# Minibinder design against vacuolar protein-sorting-associated protein 25

The target is vacuolar protein-sorting-associated protein 25 from Microbotryomycetes, a subunit of the ESCRT-II complex that helps sort membrane proteins at endosomes.

Target sequence: MQTQPTASSTGGSSLATKSSNGVRGSKGESLKLSLQPMTTSTGFVFPSLYSFPPFFTQQPTESTWSHQRSQWTTLILAYARHHRIFRFDISEATCTHELFNNTAIKRRVNISMLRAIFNFMTSSGTAEYDTKPLKGQLPTGALVYWKTSDEWALAIYTWVKDKGLTNSIMTFWELTEANEVETAEFYQLHETILRKALEILARQGKCQVFRGVGEDGDGVKFA

The site combines helices and loops. Its nonpolar residues include L33, L35, L49, F52, P54 and F55, while the stretch from Q59 to Q68 is mostly polar.

The binder is a helical minibinder of 65 residues. Starting sequence: MEVTRKDFEEMLEELEKLGDKNPDFKDFIEIFKNILKKNPDDKIPIPPSVFKFIWYFYNDLKEEI

Backbone model:
Amino acid sequence: MQTQPTASSTGGSSLATKSSNGVRGSKGESLKLSLQPMTTSTGFVFPSLYSFPPFFTQQPTESTWSHQRSQWTTLILAYARHHRIFRFDISEATCTHELFNNTAIKRRVNISMLRAIFNFMTSSGTAEYDTKPLKGQLPTGALVYWKTSDEWALAIYTWVKDKGLTNSIMTFWELTEANEVETAEFYQLHETILRKALEILARQGKCQVFRGVGEDGDGVKFA
Amino acid sequence: MEVTRKDFEEMLEELEKLGDKNPDFKDFIEIFKNILKKNPDDKIPIPPSVFKFIWYFYNDLKEEI
């Protein structure tokens, strides 16, 4: 999780995405033999559609495009969950990332299609634009929800109860960055998503959020 | 989801004849034909997500007739 800061994993401060070695194989032989899922060096499994060239070009008819963008949504969320990615840049650089660029068959999603996929994801609730663009400008990044805010709320509260940490104040840092949470799925959870999850818990009477003073940062007390 | 070899072959032949508004698809038809040649069974192991994509594409082309 530390290698996947949400803001930079897909092109934030740098395009420091690590190797995409799983798609380097002989393009002709792999494609010719079968449409089998491809397992990468990180253990992520690309679906058979990833080897199917029309998948990378926005299809012109609505029925086909609707199925296509649904399949892209599933792939993006699965990839993000595997790599603990909470945010994608919506940019030309992202189109060169292994998720959207299959070099073995020389096909990639273009920026127009990438924007259309994320626009669909935001309207269906699986993504959220992270910055209000200036007038006349397009969104530049999106958070992805491979767990819903409700699912994040449940995961956090369950962990807190299992560790016996109710009735004590924790900083947001302690909850997401401390060594004790490294194995939790919410390790290094993006703060916007964390706040939504905590708001759900607060409405249920299960926590209260406190503003920090200086470098103390914000905190939360679970009931 | 299983598709008979005959059903799949008929769909591919129609796609080949009806057009190639998407030229990427033409190359993939050749790959599918090679897979069929190597797999003589009456039922073929086409991944469901790929088949479904082809099915929508096929139905869209038929509606243009």

All structures and binding effects described here are model predictions, and experiments might show something different. Each trial mutates the current lead, meaning the best design so far, and is compared with it. The first lead is the starting design, which has no reliable placement on the target.

## Trial 1: S49D and F53K

S49D and F53K, both in binder helix 3, give a predicted loss. The pair adds two charges and removes an aromatic ring. Neither design docks convincingly, so contacts cannot explain the result.

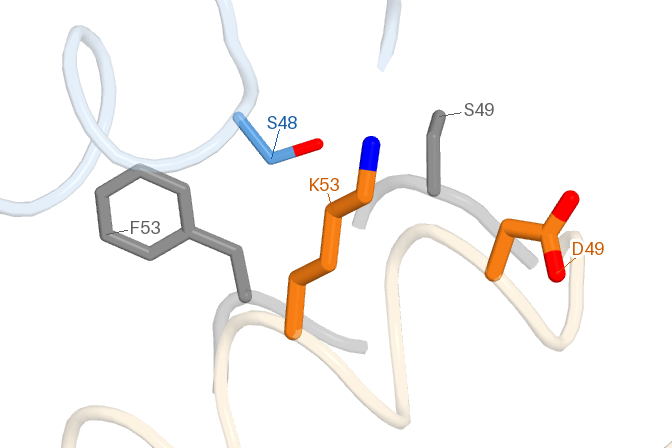
S49D and F53K near target S48, with the old binder laid onto the new pose, old side chains in gray, new ones in orange and target residues in blue. Throughout, dashed lines are the polar contacts of just the one model drawn; only those that persist from model to model count as bonds in the text.

## Trial 2: P47Y

P47Y, in the binder loop before helix 3, comes out behind in the prediction. Tyrosine adds bulk and releases proline's restraint on the backbone, but without a dependable pose it is unclear whether either change matters.

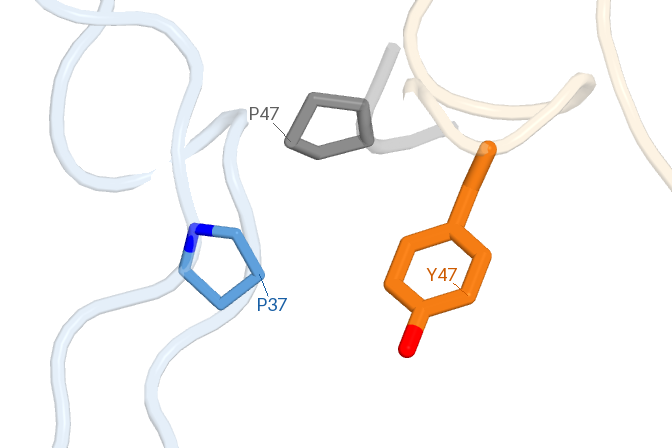
P47Y near target P37, with the old binder laid onto the new pose.

## Trial 3: D60Y

D60Y, late in binder helix 3, is predicted to be harmful. A short acidic side chain becomes a large aromatic one. Placement is uncertain before and after, leaving no contacts to compare.

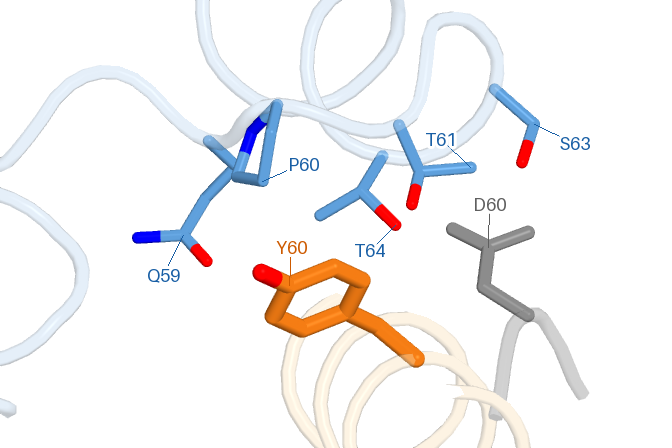
D60Y with target Q59, P60, T61, S63 and T64.

## Trial 4: N34L

N34L in binder helix 2 is a predicted loss. Exchanging a polar amide for leucine offers more hydrophobic surface, yet the binder still finds no clear seat, and the cause of the loss is unknown.

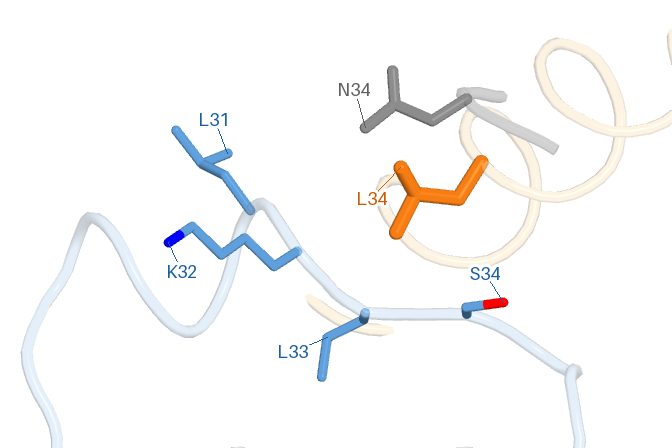
N34L beside target L31, K32, L33 and S34, with the old binder superposed on the new pose.

## Trial 5: F32Y and F53L

F32Y in binder helix 2 and F53L in helix 3 together fall behind in the prediction. One ring gains a hydroxyl and the other gives way to a smaller aliphatic group. No trustworthy pose emerges to explain this, and the starting design remains the current lead.

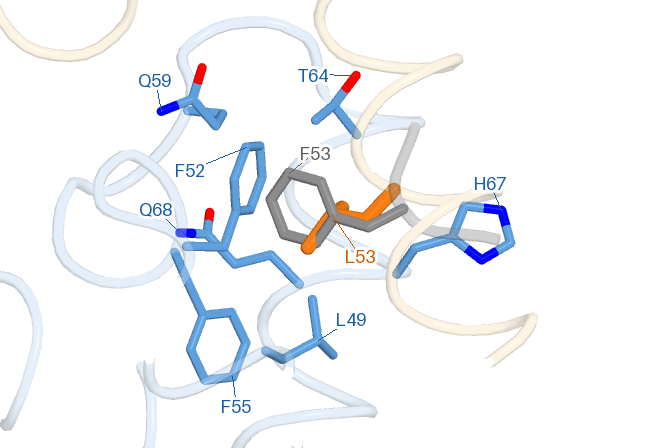
F53L among target L49, F52, F55, Q59, T64, H67 and Q68.

## Trial 6: S49P and K52T

S49P and K52T, early in binder helix 3, bring a predicted gain. The binder now has a defined position, with the backbone of its P49 hydrogen bonding to target H67 and its T52 resting against the same histidine.

Proline often suits the first turn of a helix, and threonine may fit beside histidine more easily than a long, positive lysine. Either could be responsible, and both are carried forward.

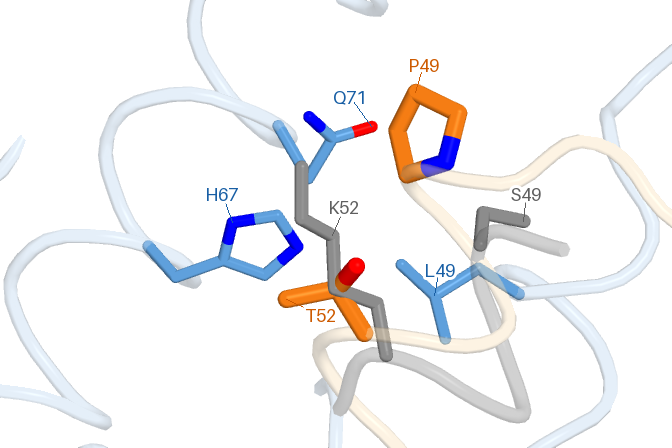
S49P and K52T with target L49, H67 and Q71.

## Trial 7: I35Q and D60F

I35Q in binder helix 2 and D60F in helix 3 produce a large predicted loss. In the current lead, binder I35 lies against target L35, while binder D60 hydrogen bonds to target T61 and T64. The variant has no reliable pose.

Glutamine brings polarity to a hydrophobic contact, and phenylalanine cannot reproduce a carboxylate's hydrogen bonds. Both mismatches are plausible causes, and the pair is dropped.

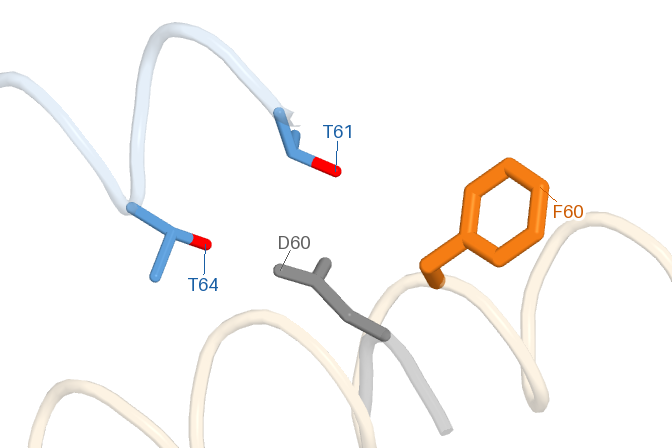
D60F near target T61 and T64, with the variant laid onto the earlier design's pose.

## Trial 8: Y56A and F57M

Y56A and F57M, neighbors in binder helix 3, are predicted to be very harmful. Beforehand, binder Y56 covers target T64 and H67, and binder F57 meets target F52, P54 and Q59. Afterward the docking becomes uncertain. Removing two rings at once probably sacrifices too much packing surface, though their shares cannot be separated.

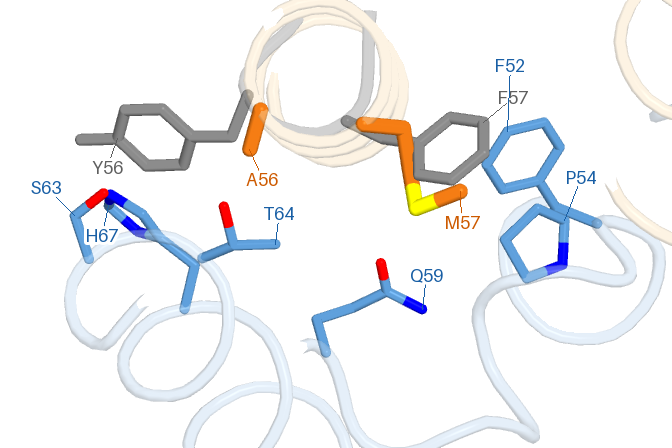
Y56A and F57M with target F52, P54, Q59, S63, T64 and H67.

## Trial 9: E30D

E30D in binder helix 2 comes out ahead in the prediction. Binder E30 touches target L33, whereas the shorter D30 keeps the charge but has no lasting partner on the target.

The binder shifts. Its D27 forms a salt bridge with target R107, its F28 reaches target F52, and its P47 meets target L35. In exchange, binder P49 loses its hydrogen bond to target H67, and binder F57 leaves target F52 and P54. The benefit seems to come from this repositioning, and E30D is kept.

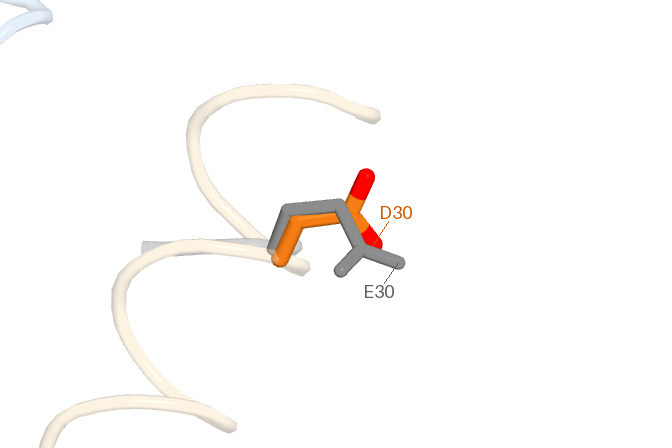
E30D, with the old binder laid onto the new pose and no target residue close enough to draw.

## Trial 10: F28T

F28T in binder helix 2 yields a large predicted gain. The phenylalanine contacts target F52, P54 and Q59, and threonine retains only P54. Elsewhere, however, binder F25 now reaches target T61 and binder F32 reaches target F52.

The smaller side chain may let the rest of helix 2 settle against the target, which suggests that a residue with several contacts can still obstruct its neighbors. F28T joins the current lead.

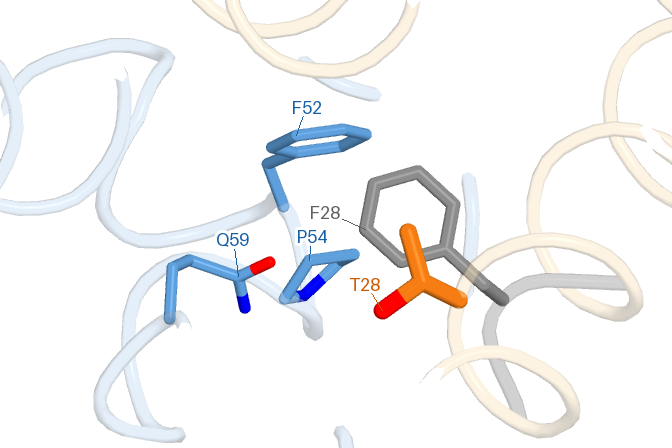
F28T with target F52, P54 and Q59.

## Trial 11: L61Y

L61Y, late in binder helix 3, comes out far behind in the prediction. Leucine only grazes target T61, while tyrosine presses against it. Binder N22 and D24 gain hydrogen bonds to target Q59, and D24 also meets target P54.

At the same time, binder F25 loses target P60 and T61, and binder T28 loses target P54. The larger ring may displace helix 2 packing that is worth more than the new contacts. Leucine stays.

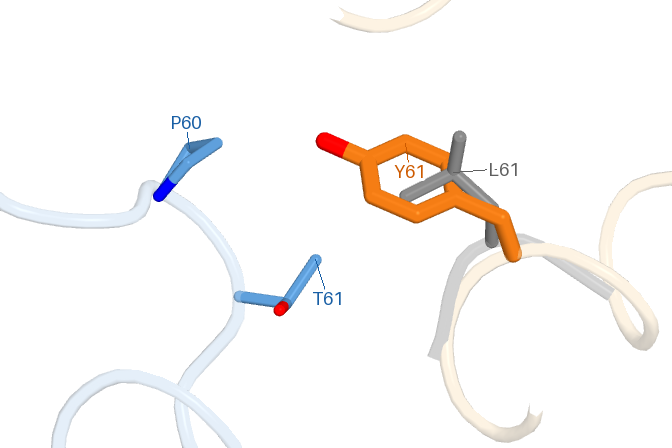
L61Y beside target P60 and T61.

## Trial 12: I35V and T52D

I35V in binder helix 2 and T52D in helix 3 cause a large predicted loss. Binder V35 scarcely reaches target L35, and binder D52 only brushes target H67, where their predecessors both make firm contact. Binder F25 also loses target T61, and binder D60 loses its packing against target S63 and its hydrogen bond to that residue's backbone.

Valine is a carbon smaller than isoleucine, and aspartate lacks threonine's methyl group, so either may loosen the fit. Neither is retained.

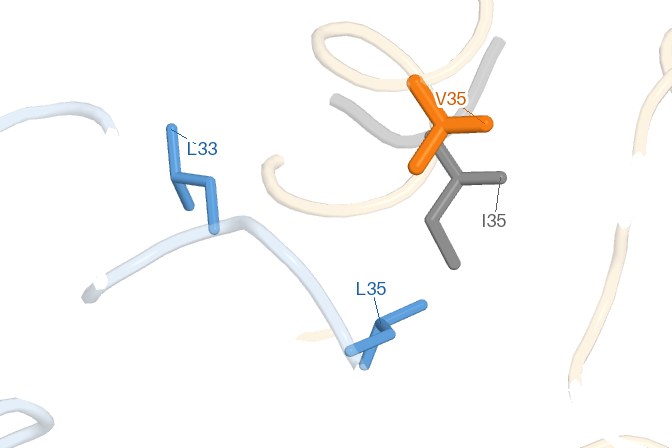
I35V near target L33 and L35, with the old binder superposed on the new pose.

## Trial 13: F53I

F53I in binder helix 3 is predicted to be strongly harmful. Binder F53 nestles among target L49, F52, P54, F55, Q59, T64 and Q68, and with isoleucine the binder no longer docks reliably. As a single mutation, this isolates the position's importance. The pocket appears to need a broad, flat ring that a shorter, branched side chain cannot replace.

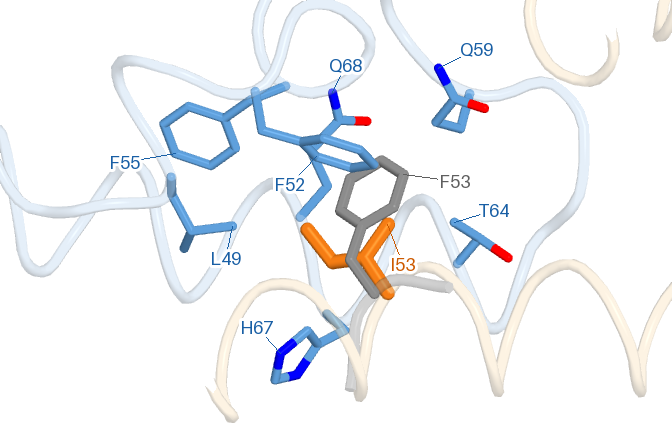
F53I among target L49, F52, F55, Q59, T64, H67 and Q68.

## Trial 14: F25V

F25V in binder helix 2 is predicted to be harmless, with no clear benefit. Binder F25 leans on target P60 and T61, while valine makes no consistent contact.

The pose moves, bringing binder D24 against target P54, into a hydrogen bond with target T57 and into a salt bridge with target R107. Binder T28 and I31 lose target P54, and binder F32 loses target F52. These changes appear roughly to cancel, and the current lead keeps F25.

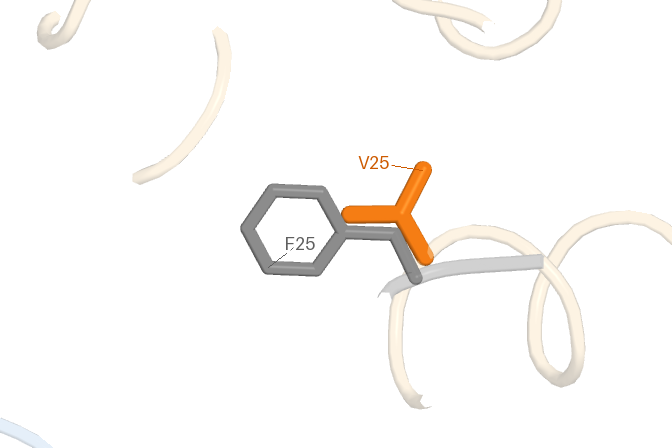
F25V, with the old binder laid onto the new pose and no target residue near enough to show.

## Trial 15: F25Y and V50P

F25Y in binder helix 2 and V50P in helix 3 amount to a large predicted loss. In the current lead, binder F25 contacts target P60 and T61, and binder V50 sits against target S48, L49 and F52. The variant cannot be placed with confidence.

A second proline directly after binder P49 could distort the start of the helix, but the new hydroxyl at position 25 could also be responsible. Both mutations are discarded.

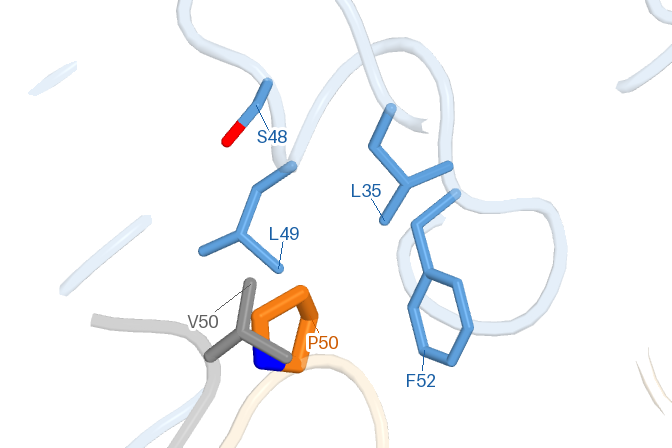
V50P with target L35, S48, L49 and F52.

## Trial 16: D60L

D60L in binder helix 3 falls far behind in the prediction. Binder D60 hydrogen bonds to target T61, S63 and T64, including the backbone of the latter two. With leucine, no dependable pose remains.

A carboxylate suits the hydroxyls and exposed backbone amides at the start of this target helix, and leucine's side chain can bond to neither. That reading also fits the losses with tyrosine and, in a paired trial, phenylalanine.

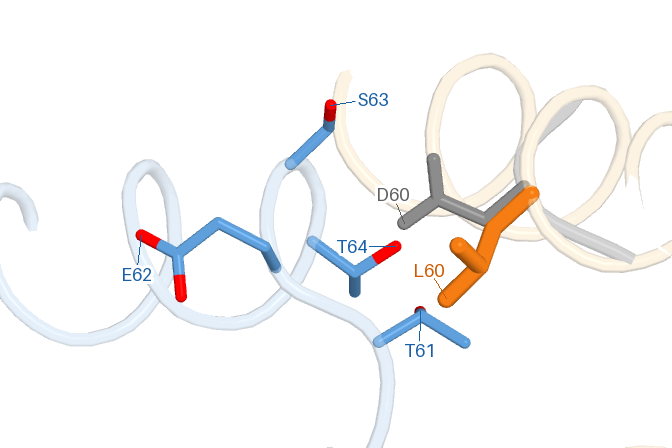
D60L near target T61, E62, S63 and T64, with the variant laid onto the earlier design's pose.

## Trial 17: N34V and Y56L

N34V in binder helix 2 and Y56L in helix 3 are predicted to be helpful. Binder position 34 touches target L33 both before and after. Binder L56 preserves the tyrosine's contact with target H67 and its backbone hydrogen bond to target T64, but gives up packing against S63 and T64.

The contacts do not readily explain the gain. Valine may suit the target leucine better, although N34L loses in the starting design, so hydrophobicity alone is not a sufficient reason. Both mutations enter the current lead, with their separate effects unknown.

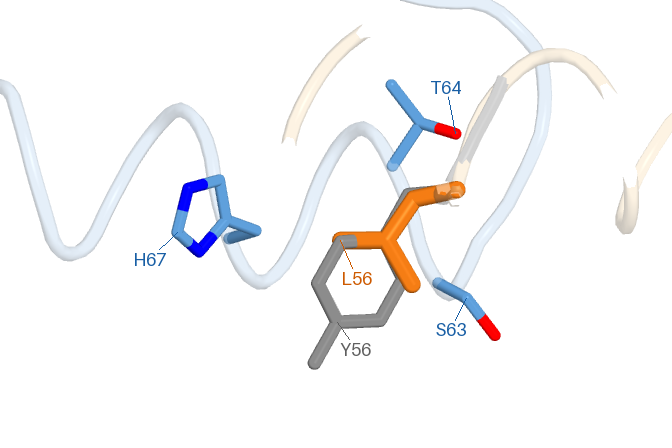
Y56L with target S63, T64 and H67.

## Trial 18: P23Q and F57L

P23Q in binder helix 2 and F57L in helix 3 result in a predicted loss. Binder position 23 has no stable target contact in either form. Binder F57 makes a backbone hydrogen bond to target T64, whereas L57 lies against target F52, P54 and Q59.

As the pose shifts, binder V50 gains target L35 and binder L56 gains packing against target T64. However, binder F25, T28 and F32 lose target T61, P54 and F52, respectively. Helix 3 seems to gain at the expense of helix 2, and the pair is not adopted.

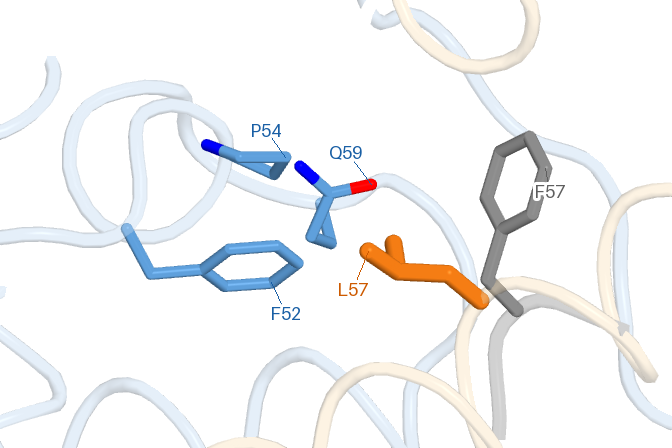
F57L near target F52, P54 and Q59, with the old binder superposed on the new pose.

## The resulting design

The best design overall carries F28T, E30D, N34V, S49P, K52T and Y56L. It comes out far ahead of the start in the prediction, and its interface is modelled with confidence.

Final sequence: MEVTRKDFEEMLEELEKLGDKNPDFKDTIDIFKVILKKNPDDKIPIPPPVFTFIWLFYNDLKEEI

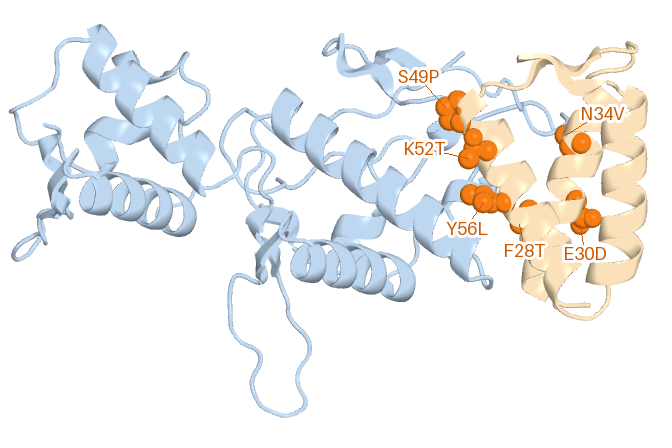
The whole final complex, with the target in pale blue, the binder in pale orange and side chains that differ from the start as orange spheres.

## What this target wants from a binder

The predictions favor two anchors on binder helix 3, each supported by a single mutation. F53 places an aromatic ring in the pocket around target L49, F52, P54 and F55. D60 offers a carboxylate to target T61, S63 and T64. Around them, binder P49 and V50 cover target L49, and the uncharged T52 and L56 meet target H67, although these positions are tested only in pairs.

On binder helix 2, the predictions favor a small residue such as T28 beside target P54, within a mostly nonpolar face. Binder I31 and F32 meet target F52, while binder V34 and I35 meet target L33 and L35. Binder position 25 accepts phenylalanine or valine about equally.

The binder changes to avoid, by these predictions, are aliphatic replacements for F53, hydrophobic residues at 60, and bulky rings at 28 or 61. Paired trials also cast doubt on shorter or polar residues at 35, charges at 52 and proline at 50. Extra contacts at one position are no guarantee of stronger predicted binding, and the favored design keeps both helices seated together.